# Mutating a minibinder against Sedimentisphaera adenylate kinase

Target, adenylate kinase from Sedimentisphaera: MIVILVGPPGAGKGTQCKKLVEQFDMKHLSSGDIFRSEIAGKTDLGQKAKQHIDKGELVPDELVIDMMISAVKNADYNCILDGFPRTLPQAEQLDKALEKENTKIDAVIELAVNDETVVQRISKRRVCPDCGAVYHLETMPPMQDGICDKCGSKIIQRDDDKREVVLERLETYHKMTEPIISHYKDASAAYIEIDGSQRPEAITNDIAQRLKEA

Starting binder: MTIEEAFDKLVKMFKEEYKESDNPYYAGLFKKVENGEDLSEDEKFFLYFILSEMIKELEYLKSQ

This is the structural model for those sequences.
């Protein structure tokens, strides 16, 4: 079973990948991890990618797809794709390459979280700049307002966690992800929309139920 | 989109995807870059690959 997982920032994609890997005995595949493995293994695909990099060129999508297909084969076609495809052309090229392997994307899982919920999760995060302790003003507040429990420094909001920045990240997410979801809805893949505002265990159980029914 | 706007988007994409990643390798690599530490050859190739993927994504966004 080959599954794509998508979700906005703050949806808990990484947590769900780990839980689904354990529950379904799947491989978690990301293009970055795959690239790193190709380089460490000194594979032919890794060497071809290095040649582009040495010339100051972007790594072609065709080569990234070849790496993804190699990893899917090594996973015995039982894997979760995380962070790939990111564009419609990549999705189309991936589908063509999988067809040559007599397989396809079986499901696309979207962790759906209301934009305002995402904003609240991210914009209320605080961090201690001195020790790195993380707080959330609603769910994990410090004992004293604005003060790190561990070291007594003032906690801060990251510039990247501000509402207007989070809203821009969400706009980009929807722009990039909508065409990919629409593409797979028109294909033979199952589309599975999951309420990502649930507790992590409830999200995992909901995904597991929906995958069994697909 | 201006060059400054494109650069700001690239920096945000990199931070979102890799600085705050649960993956320890990505988090560690980002800290080395921030601290100006020397990178191994494999770390340089990985960083370039990540940036290559981000640039292609940004170019796709501009085309829409």
């Amino acid at each position: 079973m080959i599954v794509i997982l998508v979700g906005p920032p703050g949806a808990g994609k990484g947590t769900q990948c780990k839980k689904l890997v354990e529950q379904f005995d799947m491989k978690h595949l990301s293009s970055g991890d795959i690239f790193r493995s190709e380089i460490a293994g000194k594979t032919d695909l890794g060497q071809k990618a290095k040649q582009h990099i040495d010339k100051g060129e972007l790594v072609p999508d065709e080569l990234v797809i070849d790496m993804m297909i190699s990893a899917v084969k090594n996973a015995d076609y039982n894997c979760i794709l995380d962070g790939f495809p990111r564009t419609l052309p990549q999705a189309e090229q991936l589908d063509k390459a999988l067809e040559k392997e007599n397989t396809k994307i079986d499901a696309v899982i979207e962790l759906a979280v209301n934009d305002e919920t995402v904003v609240q999760r991210i914009s209320k995060r605080r961090v201690c700049p001195d020790c790195g302790a993380v707080y959330h003003l609603e769910t994990m507040p410090p004992m004293q307002d604005g003060i790190c429990d561990k070291c007594g420094s003032k906690i801060i909001q990251r510039d990247d966690d501000k509402r207007e920045v989070v809203l821009e990240r969400l706009e980009t997410y929807h722009k990039m992800t909508e065409p990919i979801i629409s593409h797979y809805k028109d294909a033979s893949a199952a589309y599975i929309e999951i309420d990502g505002s649930q507790r992590p265990e409830a999200i995992t159980n909901d995904i597991a139920q929906r995958l069994k029914e697909a | 989109m201006t060059i400054e706007e494109a650069f700001d988007k690239l920096v945000k994409m990199f931070k979102e995807e890799y600085k705050e990643s649960d993956n320890p390798y990505y988090a560690g690599l980002f800290k080395k870059v921030e601290n100006g530490e020397d990178l191994s050859e494999d770390e340089k190739f990985f960083l370039y690959f990540i940036l290559s993927e981000m640039i292609k994504e940004l170019e796709y966004l501009k085309s829409q």

All structures and binding outcomes below were predicted by computation, and none was measured.

## 1. K15Q

K15Q left predicted binding to the target essentially unchanged. K15, in the binder's first helix, had only grazed target D160, and glutamine found no lasting partner, so this charge seemed to contribute little. The starting design remained the running best.

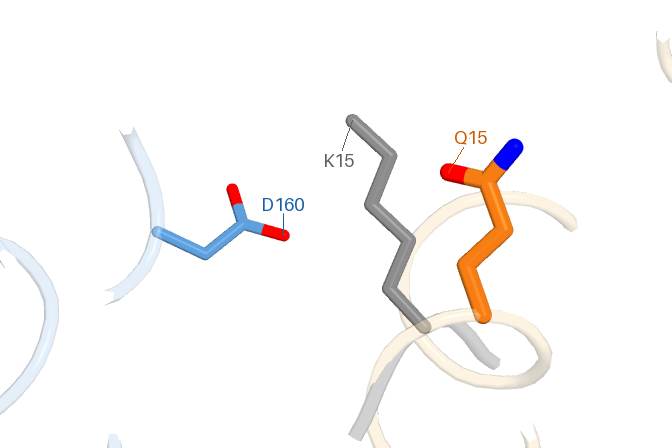
K15Q near target D160, with the old side chain in gray, the new one in orange and the target in blue. Throughout, dashed lines are the polar contacts of just the one model drawn; the text counts only contacts that most of the models share.

## 2. E20D

The binder bearing E20D was predicted to perform like the running best. In the loop after the first helix, the shorter aspartate kept the salt bridges to target R125 and R158 and no longer sat near the like charges of target D160 and D161. Any relief from repulsion was apparently too small to matter, and the mutant was set aside.

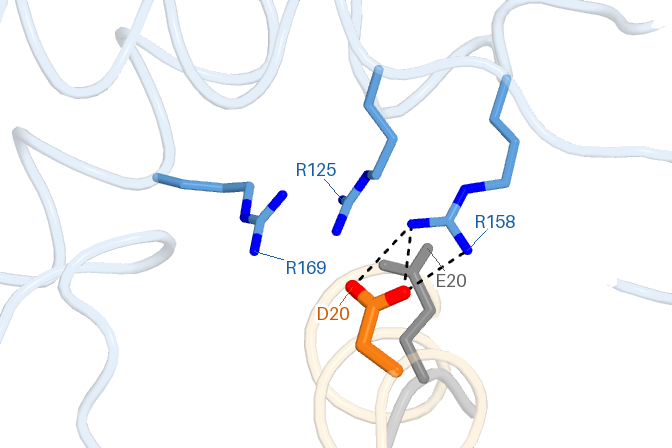
E20D with target R125, R158 and R169.

## 3. K15P, E53Q and Q64E

In mutant K15P/E53Q/Q64E, computed target binding was diminished. Binder P15 rested against target R169, while binder E16 stopped packing there and binder Y48 lost its hold on target E57. In the third helix, E53Q removed a like charge beside target D61, leaving light contact with target V59 and V64. At the C-terminus, Q64E gave up a faint touch on target K175.

Proline may have distorted the first helix, but its effect could not be separated from the others. None was kept.

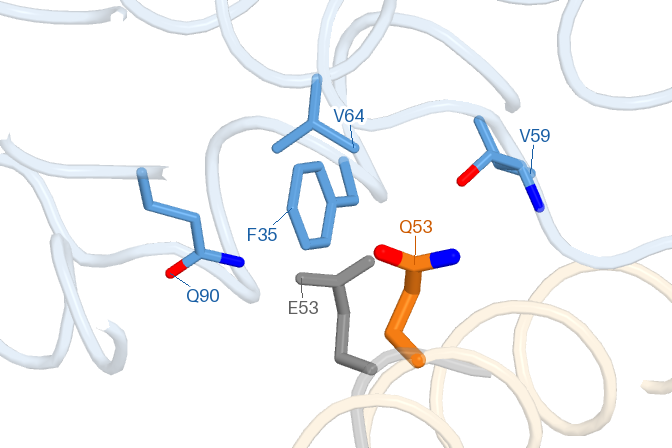
E53Q among target F35, V59, V64 and Q90.

## 4. D42E

With D42E on the binder, modelled binding was flat against the running best. Aspartate and glutamate both leaned on target I39 from the third helix, so the extra methylene added no evident benefit. D42 stayed.

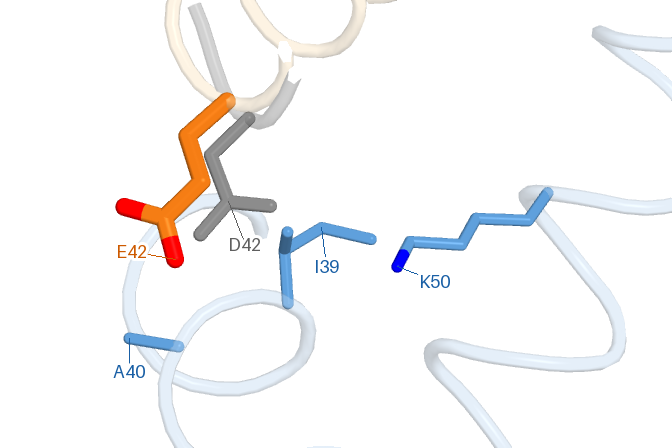
D42E with target I39, A40 and K50.

## 5. S52V, E59Q and L61F

Against the target, S52V, E59Q and L61F made for a far worse predicted binder. The mutant could not be placed reliably on the target, so its contacts were unknown, and it was dropped.

In the running best's third helix, S52 had packed against target L58 and hydrogen-bonded to the backbone of target V59. Binder E59 had skimmed target L58, and binder L61 had lain against target K175 and M176. Losing the serine hydroxyl or crowding the interface with phenylalanine were plausible causes, though neither was tested alone.

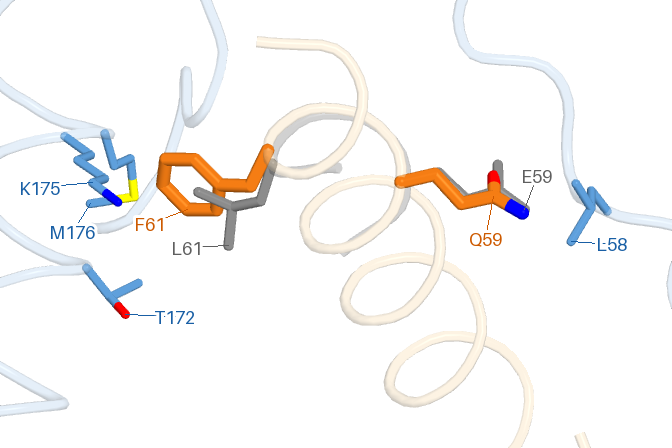
L61F and E59Q with target L58, T172, K175 and M176.

## 6. F45V

F45V left computed binding about where it was. The ring of F45, in the binder's third helix, had spanned target F35, K50, I53 and D54, whereas valine touched target F35 and I39. Binder E41 also came near the like charge of target D54. The large ring appeared dispensable, but the running best was unchanged.

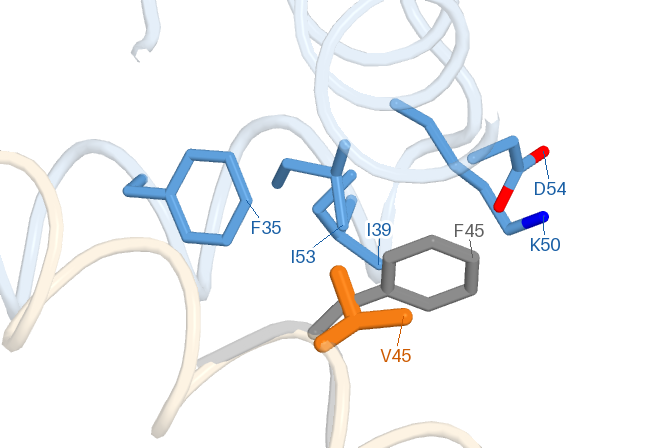
F45V among target F35, I39, K50, I53 and D54.

## 7. K12E, Y25F and F46L

The binder bearing K12E, Y25F and F46L matched the running best in the predictions. The charge reversal in the first helix traded a salt bridge with target E168 for a glancing contact with target D160. Binder F25 still lay against target R36, and binder L46 against target G32 and R36.

Elsewhere, binder E20 lost its bridge to target R158 and binder N23 its hydrogen bond to target D33, while binder E53 gained packing with target V64. These shifts were either minor or offsetting, and the mutant was not adopted.

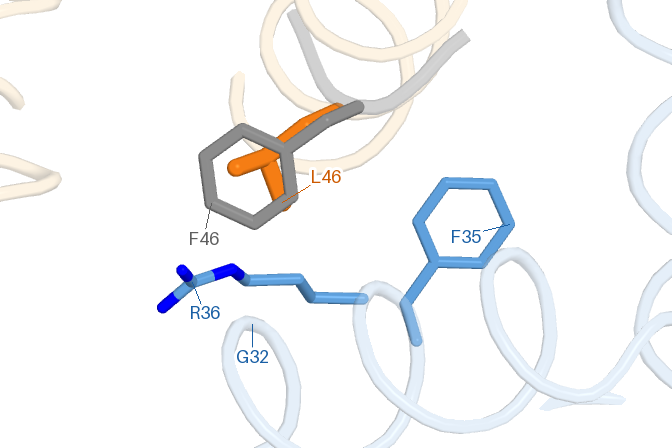
F46L with target G32, F35 and R36.

## 8. I55K

Mutant I55K showed diminished predicted binding. Lysine still reached target L58 from the third helix, but a charged side chain was probably a poorer partner for that leucine than isoleucine had been. Binder K12 also lost its salt bridge to target E168, and binder Y48 its hydrogen bond to the backbone of target G56. I55 was retained.

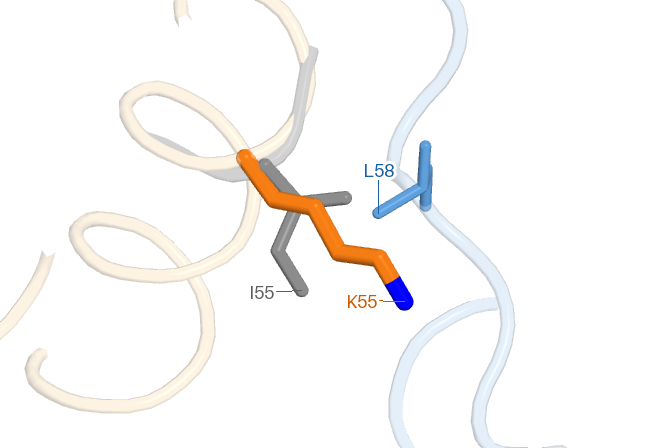
I55K beside target L58.

## 9. E17Q, Y26F and Y60E

With E17Q, Y26F and Y60E on the binder, computed binding fell far below the running best. E17Q reduced a salt bridge with target R86 to a hydrogen bond. Y26F, in the second helix, removed the hydroxyl that had bonded to the side chain and backbone of target D33. Y60E kept contact with target T87, P89 and M176 but put a charge on that largely nonpolar patch.

Salt bridges to target E168 and R158 also disappeared. Each mutation had a plausible cost, so none could be singled out, and all were discarded.

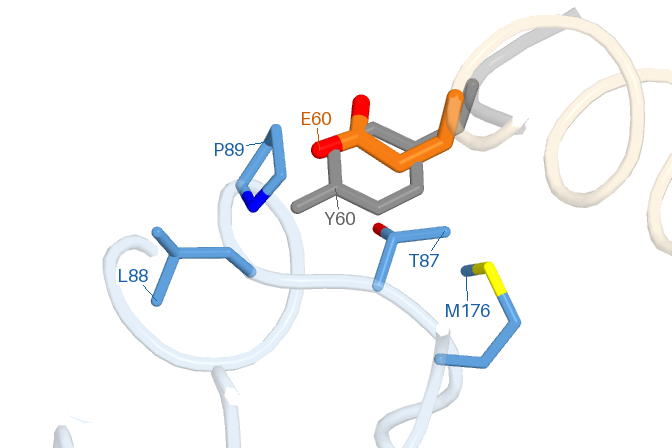
Y60E with target T87, L88, P89 and M176.

## 10. E20D, F45A and F46V

Together, E20D, F45A and F46V made for a better predicted binder, which became the running best. Binder D20 again bridged target R125 and R158 while avoiding the nearby aspartates. Binder A45 kept only target F35 from the old ring's partners, and F46V shifted packing from target G32 and R36 to F35 and R36.

Binder Y26 now packed against target D33 and bonded to the backbone of target G32, and binder F49 reached target M67, although binder N23 lost its bond to D33. Smaller side chains may have let these neighbours settle closer. E20D alone had been neutral, which pointed to the trimmed pair or the combination, without isolating either F45A or F46V.

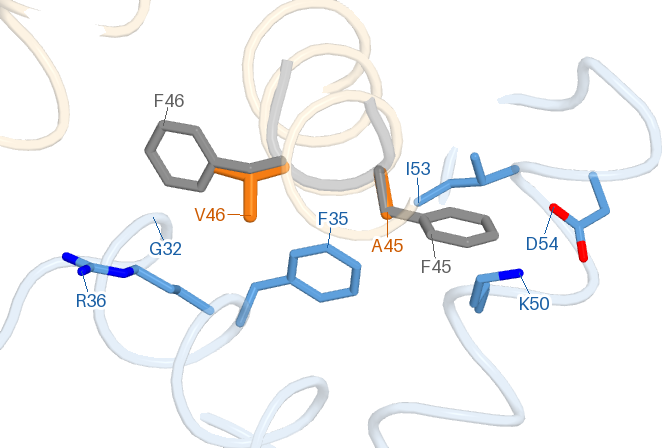
F45A and F46V with target G32, F35, R36, K50, I53 and D54.

## 11. D22F, S52N and E57A

D22F, S52N and E57A greatly weakened predicted binding, and no dependable model of the complex emerged. Beforehand, binder loop residue D22 had merely brushed target K18, binder S52 had engaged target L58 and the V59 backbone, and binder E57 had bridged target R86 while resting on M176.

This was another severe drop involving S52, suggesting that its small hydroxyl side chain mattered, but the removed salt bridge or the new phenylalanine could also have been responsible. The running best stood.

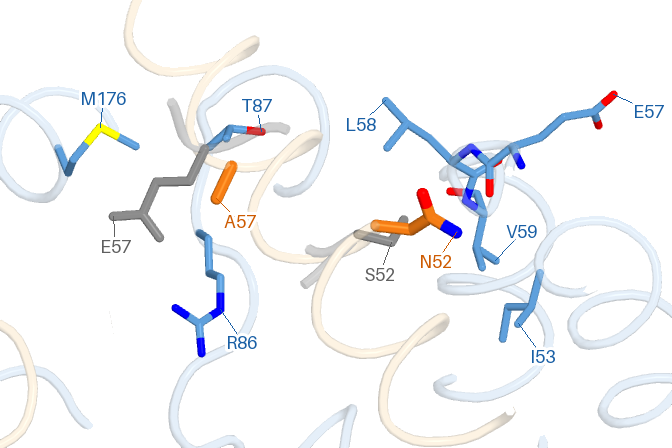
E57A and S52N, laid onto the earlier design's pose, with target I53, E57, L58, V59, R86, T87 and M176.

## 12. Y25F

The binder bearing Y25F performed like the running best in the computation. Either ring lay against target R36 from the second helix, so the hydroxyl seemed unnecessary. A salt bridge appeared between binder K19 and target D160 without evident gain, and Y25 stayed.

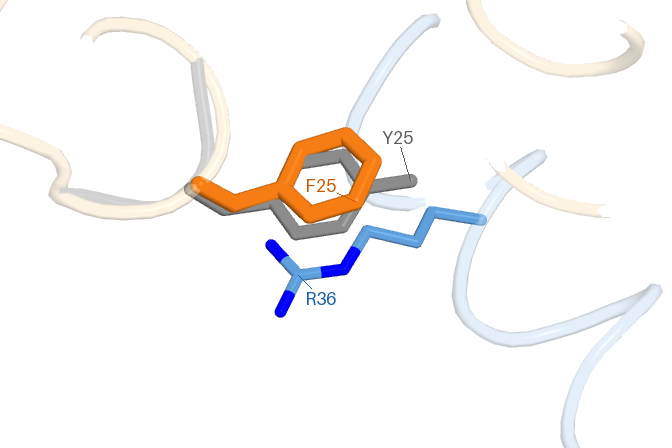
Y25F beside target R36.

## 13. D42E

In mutant D42E, predicted target binding was preserved. Packing against target I39 loosened to marginal contact with target R36 and I39, while binder K19 again paired with target D160. As on the starting design, the longer acid offered no advantage and was not kept.

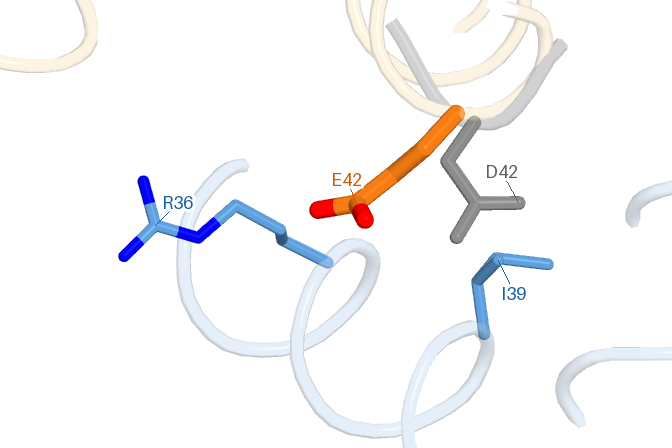
D42E with target R36 and I39.

## 14. D22K

With D22K on the binder, computed binding stayed level with the running best. Aspartate had scarcely met target K18, and lysine made no persistent contact. Tolerance of a charge reversal suggested a peripheral loop position. The mutation was not carried forward.

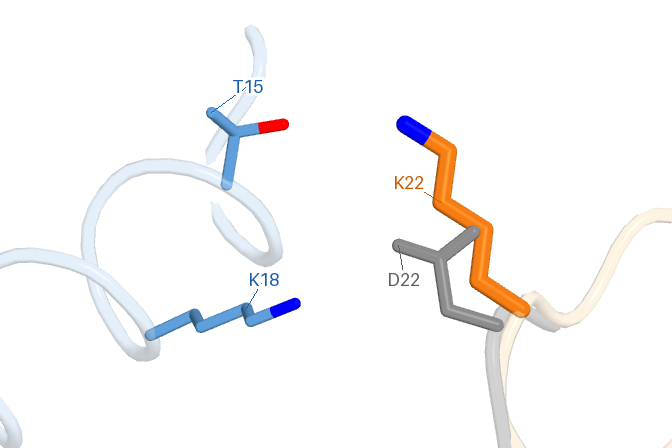
D22K near target T15 and K18.

## 15. A6N

Against the target, A6N made for a better binder in the predictions, and it joined E20D, F45A and F46V in the running best. Neither alanine nor asparagine at this first-helix position held any stable contact with the target.

Farther along, binder K19 gained packing against target D160 and salt bridges to D160 and D161, while binder K12 and E16 lost their bridges to target E168 and R169, respectively. A subtle shift of the helix was possible, but the contacts did not explain the gain.

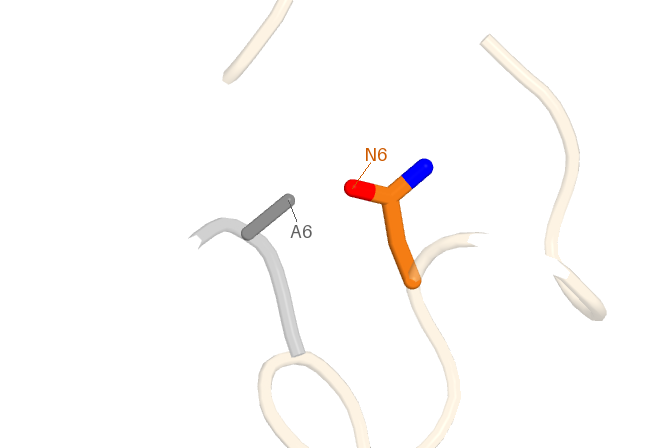
A6N, with the old binder laid onto the new pose and no target residue close enough to draw.

## 16. Y25F

Y25F left modelled binding much the same on the new background. Phenylalanine kept the contact with target R36. Binder K19 stopped packing against target D160 and binder D20 lost its bridge to target R158, at no apparent cost. Tyrosine was retained.

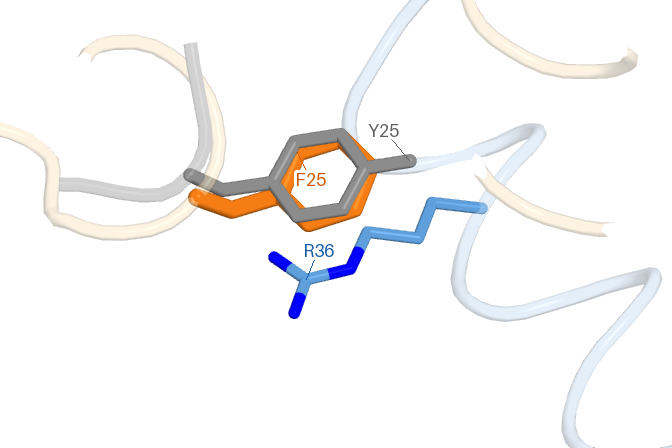
Y25F with target R36.

## 17. I55L

The binder bearing I55L was predicted to do about as well as the running best and did not replace it. Leucine sat against target L58 as isoleucine had. Taken with the loss from I55K, this suggested that nonpolar character mattered more here than branching.

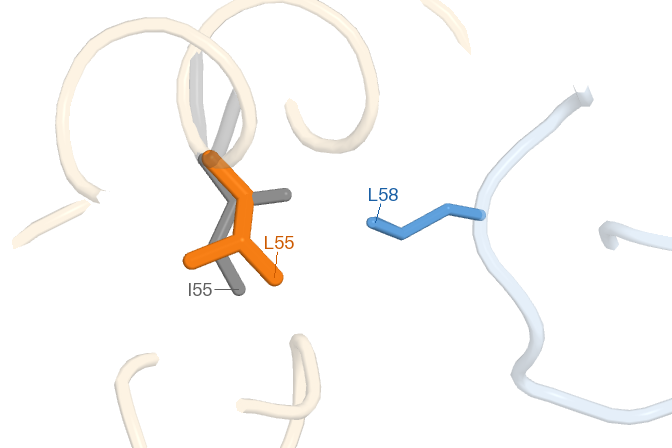
I55L beside target L58.

## The final design and what the predictions favored

The best design overall carried A6N, E20D, F45A and F46V. It was predicted to bind far better than the start, with a confidently modelled interface.

Final binder: MTIEENFDKLVKMFKEEYKDSDNPYYAGLFKKVENGEDLSEDEKAVLYFILSEMIKELEYLKSQ

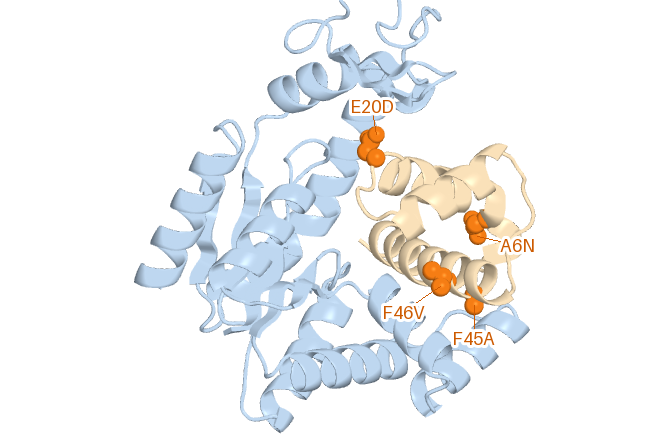
The final complex, with the target in pale blue, the binder in pale orange and the side chains that differ from the start as orange spheres.

The binder's third helix carried most of the modelled interface. Its F49, never mutated, nestled among target S31, G32, F35, I53, V59, V64 and M67, and its K56 paired with target D61. Nearby, the predictions favored small nonpolar residues together at binder positions 45 and 46, facing target F35 and R36, and an aliphatic residue at 55 against target L58.

The favored designs also kept binder S52 for the target V59 backbone, Y26 for target G32 and D33, E17 and E57 for target R86, and Y60 and L61 for the patch around target M176. Evidence for these came only from contacts and combined mutations. Either acid served at binder position 20 beside target R125 and R158, and either tyrosine or phenylalanine at 25. Asparagine was preferred to alanine at 6, for unclear reasons.

The predictions argued against lysine at binder position 55 and, less certainly, against proline in the first helix, a charge at 60, replacing S52, or removing the Y26 hydroxyl or the acids facing target R86.